A methionine set among acidic side chains marks this mostly helical site on CKL_3826, a nucleoid-associated protein from Clostridium kluyveri. The binder is a nanobody, numbered sequentially along its chain rather than by an antibody scheme. All structures and outcomes here are computed, not measured.

Target sequence: MARGGFPNFGGGGNMNNLMKQAQKFQKQMEDMQSELENKEFSATAGGEAITVVVNGKKQIVSIKIKPEVVDPEDVEMLEDLVLTACNQALKSAEDQTASEMKKLTGGLNIPGMF

Starting nanobody: EVQLLESGGGEVQPGGSLRLSCAASGFTVSSSTMSWYRQAPGKQREWVSVISSKGRILYAESVKGRFTISRDNAKNTLYLQMSSLRAEDTAVYYCAKFDKDAYRNRYYWGQGTLVTVKP

Predicted starting complex, target first:
């Protein structure tokens, strides 16, 4: 039997099951990517005087500023706090997104996934 | 050239006190926004306190009432007086200068000084 040495996924039933498994995996990957893109990450500065929320698409979703840190005679501090909170929120999103993708890919670093 | 050198770290028992210093050169501490950050092993660097050029001071909620930021203009030095220290305060502490006028908007960092609060 020319085919008798190995199980063959090329049979009609085996090919159909392989296609279903591939489609299921593709759906899981798409769901994971969508979940990561919509996940939110936050950071604060100035003891929660500034709170920034970003998403996995690296978009800033919200900035909340407590009125007591708004001083027109000390704008440099406000600029520092906002910049700090934004960068920390974006860094958190980058790190957590990369960690989740690393788990999915078994630790392979694939260009373009960051 | 902007340089920051932290000192004053060490081992301390819970409830103890330490005073961290940050000697600055290449700029004037009193005309800058200056901050303390800390980084525990395996964690992201965390903001602790800031003093603005105008003298406004803010603290992280986790250290409010226990830590005091100050500066000595004659010595061009930033301080962090830490009291009632807890195990969660164990970290490398960094002095930072914010440079809003730099083309790339960046912080200048010191080398850090290790504070260890024994359990």
């Amino acid at each position: 039997m020319a085919r008798g040495g190995f199980p063959n996924f090329g049979g009609g039933g085996n090919m159909n099951n392989l296609m279903k498994q591939a489609q299921k995996f593709q759906k899981q990957m798409e769901d994971m990517q969508s979940e990561l893109e919509n996940k939110e990450f936050s950071a604060t500065a100035g003891g929660e005087a500034i709170t920034v929320v970003v998403n996995g698409k690296k978009q800033i979703v919200s900035i909340k500023i407590k009125p007591e840190v708004v001083d027109p005679e000390d704008v440099e501090m406000l600029e520092d706090l906002v910049l700090t909170a934004c960068n920390q929120a974006l860094k958190s999103a980058e790190d957590q997104t990369a960690s989740e993708m690393k788990k999915l890919t078994g630790g392979l670093n694939i260009p373009g996934m960051f | 050239e902007v340089q920051l050198l932290e000192s004053g770290g060490g081992e301390v028992q819970p409830g103890g006190s330490l005073r961290l210093s940050c000697a600055a050169s290449g700029f004037t501490v009193s005309s800058s926004t200056m901050s303390w950050y800390r980084q525990a092993p395996g964690k992201q660097r965390e903001w602790v306190s800031v003093i603005s050029s105008k003298g406004r001071i803010l603290y992280a909620e986790s250290v409010k009432g226990r830590f005091t930021i100050s500066r000595d203009n004659a010595k061009n030095t930033l301080y962090l007086q830490m009291s009632s220290l807890r195990a969660e305060d164990t970290a490398v502490y960094y002095c930072a200068k914010f440079d809003k006028d730099a083309y790339r908007n960046r912080y200048y960092w010191g080398q850090g000084t290790l504070v260890t609060v024994k359990p």

Initially, the binder's CDR2 residues Val50, Ser52, Arg56 and Leu58 surround that methionine, target Met77. Thr33 in CDR1 hydrogen-bonds to target Glu76, CDR3 reaches target Asp80, Leu83 and Thr84, and framework Trp47 lies against target Gly46 and Leu81.

The first candidate, K100R+R106Y in CDR3, scores level with the start. Arg100 keeps the lysine's contact with target Glu76 and adds salt bridges to Glu76 and Glu79, while Tyr106 replaces an unengaged arginine and meets target Leu83 and Asn87. However, the pose shifts, and binder Tyr37 and Tyr107 lose hydrogen bonds to target Thr84 and Asp80, respectively. Gains and losses may cancel, and neither substitution is kept.

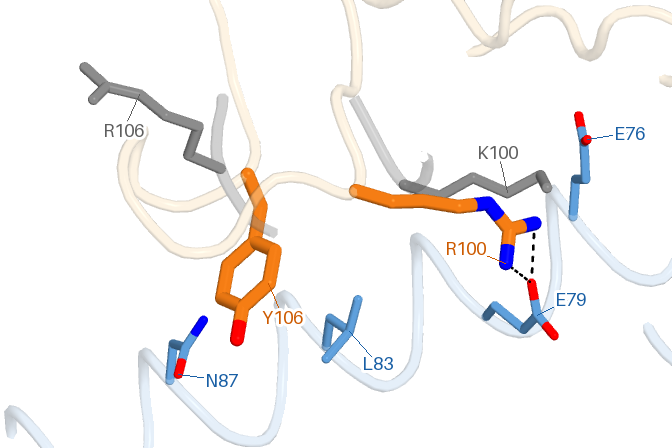
K100R+R106Y with target Glu76, Glu79, Leu83 and Asn87, showing old side chains in gray, new ones in orange and target residues in blue. Only one of the repeated predictions is pictured each time, with dashes for its possible hydrogen bonds; the text goes by what most predictions agree on, which may be fewer bonds.

T33R in CDR1 comes out behind the start in the prediction and is dropped. Threonine fits against target Glu76, whereas the arginine version cannot be placed reliably. Its charge suits the acidic surroundings, so its length is the likelier problem.

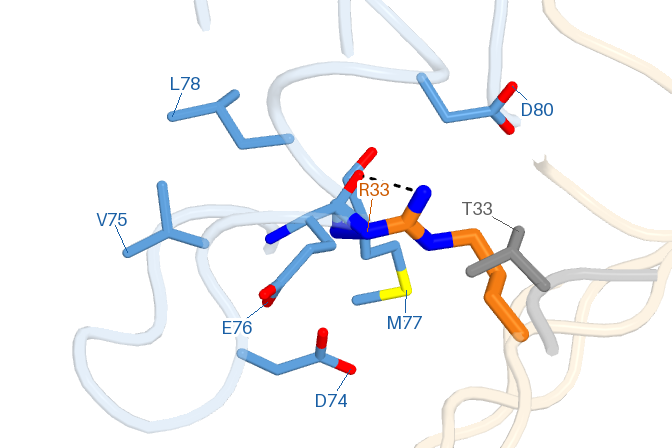
T33R near target Asp74, Glu76, Met77 and Asp80.

With Y107K in CDR3, predicted affinity increases. Tyrosine hydrogen-bonds to target Asp80 and Thr84; lysine keeps the Thr84 bond and forms a salt bridge with Asp80. The backbone of binder Arg45 also gains a hydrogen bond to target Gln88. Asp80 seems to prefer a charged partner here, and this candidate becomes the current lead.

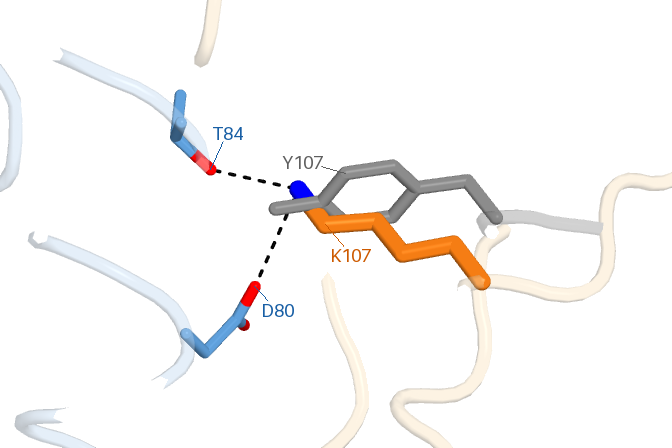
Y107K with target Asp80 and Thr84.

K54Y+K107Y is expected to be a weaker binder than the current lead and is discarded. It removes the CDR2 lysine lying against target Asp74 and the CDR3 lysine paired with Asp80, and no dependable pose emerges. Undoing Y107K probably contributes, while the effect of K54Y alone is unknown.

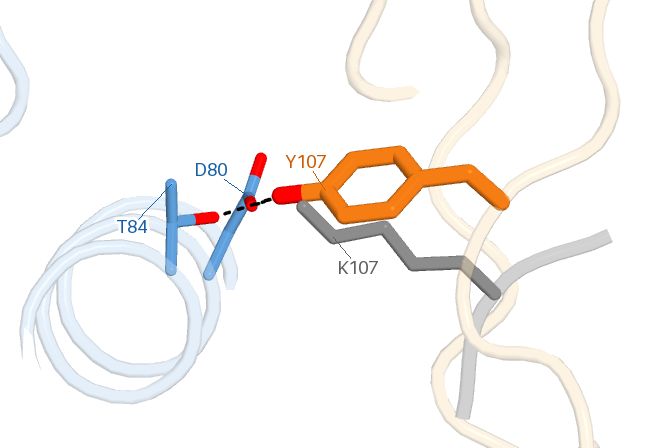
K107Y with target Asp80 and Thr84.

S52K in CDR2 scores far below the current lead, so serine stays. The serine hydrogen-bonds to target Asp74 while nestling against Met77. The lysine variant's binding geometry is uncertain, but a long side chain plausibly cannot fit there.

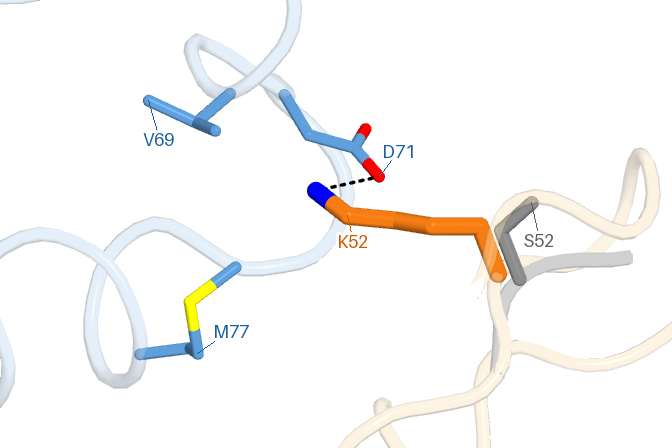
S52K near target Val69, Asp71 and Met77, with the old binder laid onto the new pose.

T33R, now on the Lys107 background, is computed to be strongly unfavorable and is rejected. Here the threonine touches target Asp80 as well as Glu76, and arginine again yields no trustworthy pose, consistent with limited room.

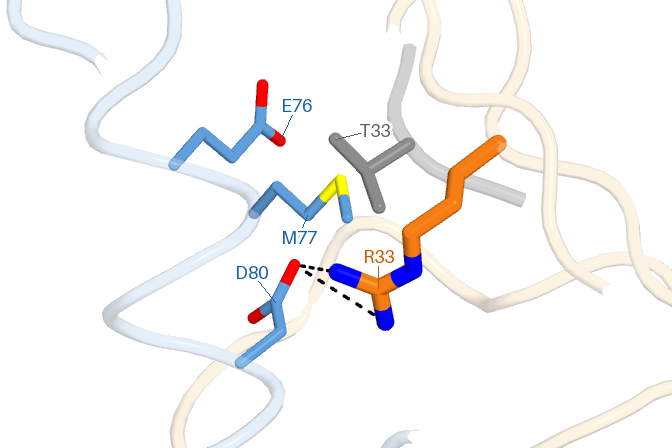
T33R with target Glu76, Met77 and Asp80.

N105K in CDR3 leaves predicted affinity essentially unchanged and is not adopted. Asparagine only grazes target Glu79 and Leu83, and lysine finds no lasting partner despite the nearby acid.

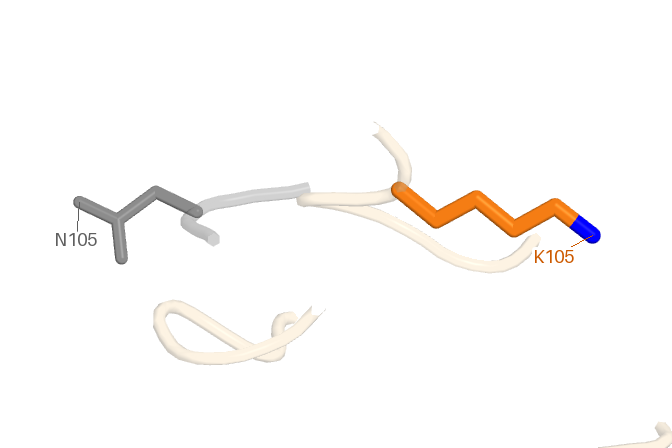
N105K, with the old binder laid onto the new pose and no target residue close enough to draw.

N105Y ties with the current lead. Unlike asparagine, tyrosine settles against target Glu79 and Leu83 and hydrogen-bonds to Glu79. Meanwhile binder Arg45 loses its bond to target Gln88 and binder Lys100 leaves target Glu76, which may offset the gain. Asn105 stays.

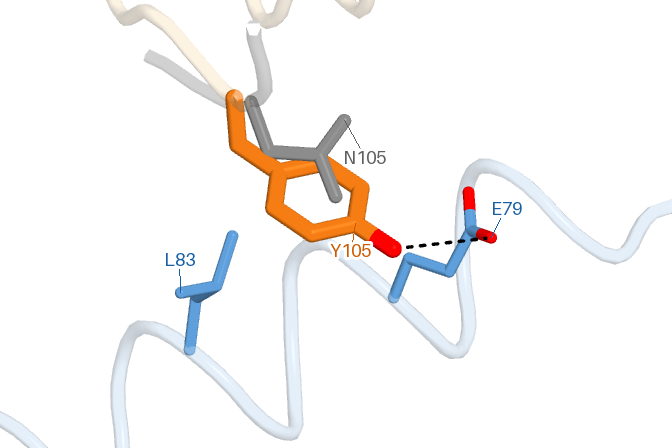
N105Y with target Glu79 and Leu83.

K100R+R104G, both in CDR3, comes out ahead in the prediction and becomes the current lead. Arg100 retains the contact with target Glu76 and adds a salt bridge to Glu79, a pairing that suits its broad guanidinium group. Binder position 104 has no stable target contact before or after, though glycine could change the loop's flexibility. Neither substitution is tested alone, and K100R gives no net gain alongside R106Y, so the credit belongs to the pair.

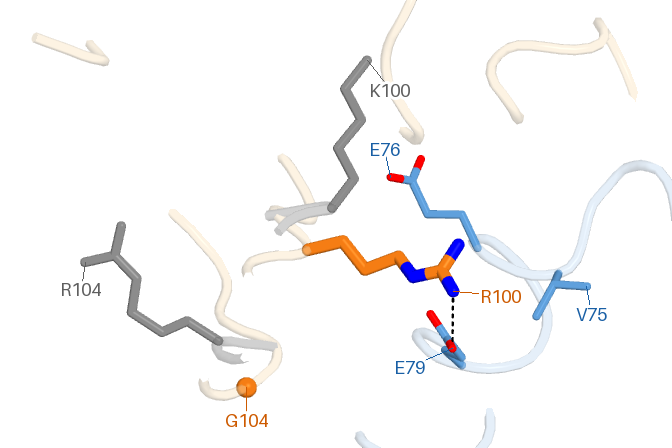
K100R+R104G with target Val75, Glu76 and Glu79.

A102R in CDR3 scores slightly above the current lead and is carried forward. Neither alanine nor arginine holds a contact with the target, so contacts do not explain the gain. Longer-range attraction to the acidic surface is one possibility.

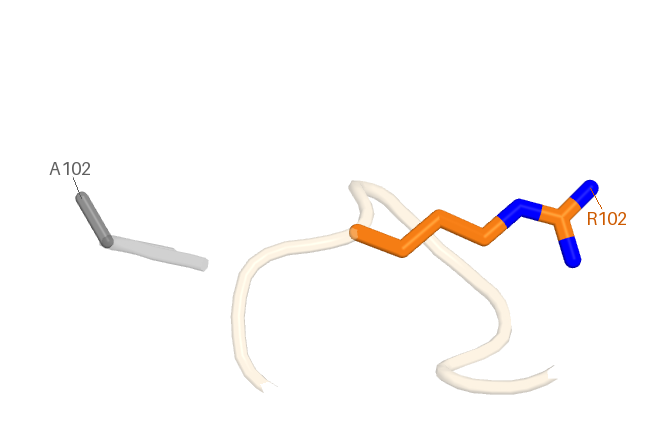
A102R, with the old binder laid onto the new pose and no target residue close enough to draw.

With T33M+K107D, spanning CDR1 and CDR3, predicted affinity decreases sharply. Methionine gives up threonine's hydrogen bonds to target Glu76 and lies against Asp80 and Leu81. Aspartate loses lysine's links to target Asp80 and Thr84, and Asp80 may repel it. The pose shifts, also breaking hydrogen bonds from binder Ser35 and Tyr37. Either substitution could be responsible, and both are dropped.

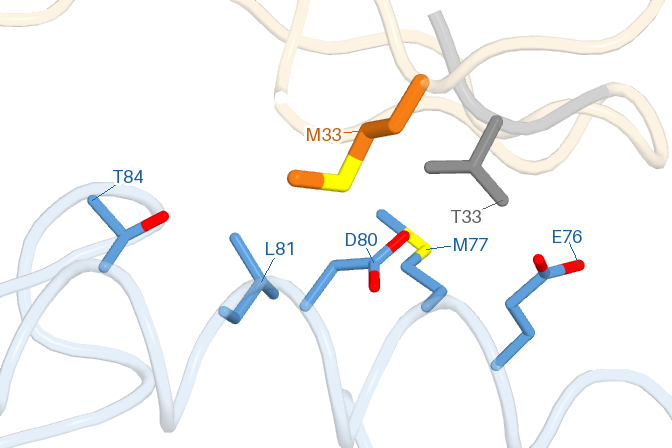
T33M with target Glu76, Met77, Asp80, Leu81 and Thr84.

S53R in CDR2 is computed to be about neutral and is not kept. Serine just brushes target Asp74, while arginine forms a salt bridge with Glu76, and binder Lys54 pairs with target Asp71 and Glu73. But binder Thr33 loses its packing against target Glu76 and Asp80, so the new charge pairs may come at the cost of close fit.

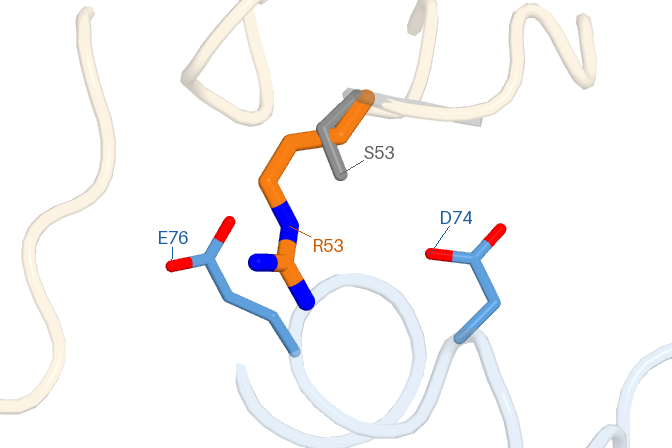
S53R with target Asp74 and Glu76.

I57T, also in CDR2, makes no appreciable difference to the prediction. Neither side chain engages the target consistently, and isoleucine remains.

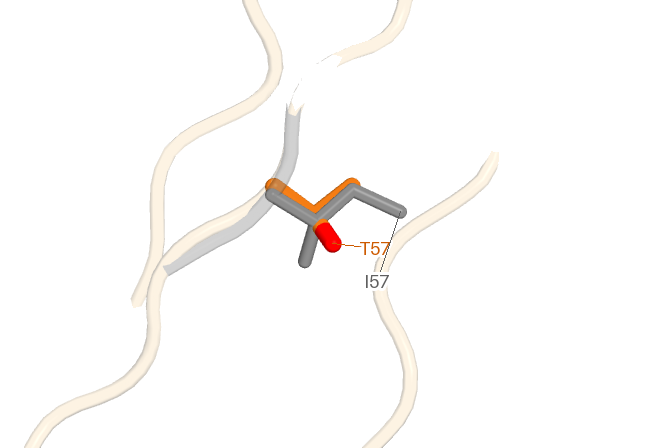
I57T, with no target residue close enough to draw.

T33Q in CDR1 scores below the current lead and is set aside. Glutamine still touches target Glu76 and Met77, but trades threonine's hydrogen bonds with Glu76 for bonds to Asp80 and the Met77 backbone. Binder Ser35 loses its own bond to target Asp80, suggesting that the longer side chain disturbs an existing network.

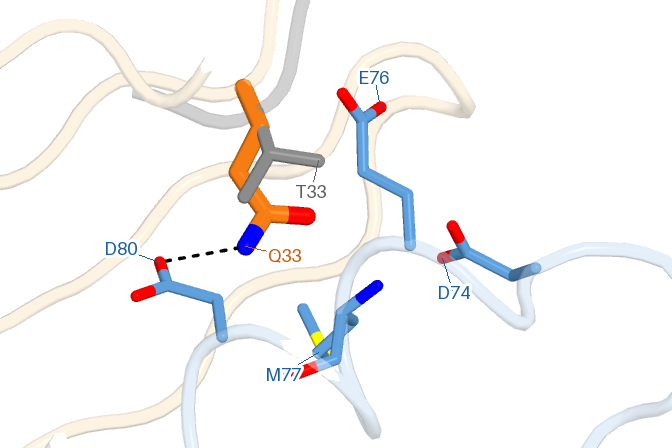
T33Q with target Asp74, Glu76, Met77 and Asp80.

The best design overall is K100R+A102R+R104G+Y107K. It comes out far ahead of the start in the prediction, with moderate confidence in the modelled interface.

Final sequence: EVQLLESGGGEVQPGGSLRLSCAASGFTVSSSTMSWYRQAPGKQREWVSVISSKGRILYAESVKGRFTISRDNAKNTLYLQMSSLRAEDTAVYYCAKFDRDRYGNRKYWGQGTLVTVKP

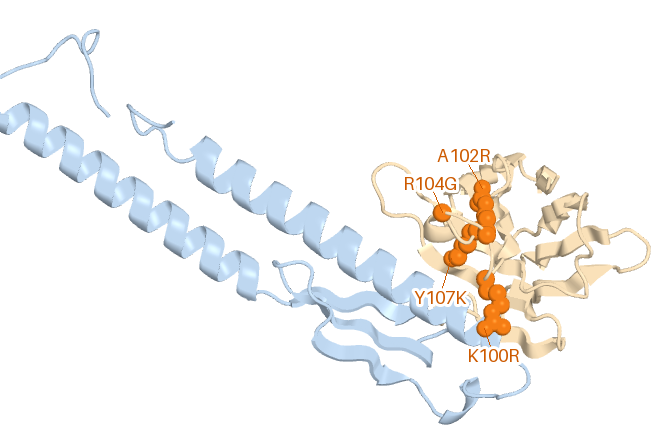
The final complex, with the target in pale blue, the binder in pale orange and side chains that differ from the start as orange spheres.

For this target, the predictions favor positive side chains placed where they can reach an acid without crowding. The clearest case is binder Lys107, which meets target Asp80 and Thr84. Binder Arg100, facing target Glu79, is favored together with Gly104, and Arg102 adds a little without a steady contact. The models also retain binder Val50 and Leu58 on target Met77, Trp47 on target Leu81, Phe98 across the acidic helix, and hydrogen bonds from binder Ser35 and Tyr37 to target Asp80 and Thr84, although none of these positions is varied.

Close to the target's Asp74, Glu76 and Met77, the predictions favor the small hydroxyl-bearing side chains of binder Thr33 and Ser52. They argue against longer residues at either position, even positive ones, and against giving up Lys107. Extra contacts at binder positions 53 and 105 bring no predicted benefit, so weigh any new interaction against those lost around it.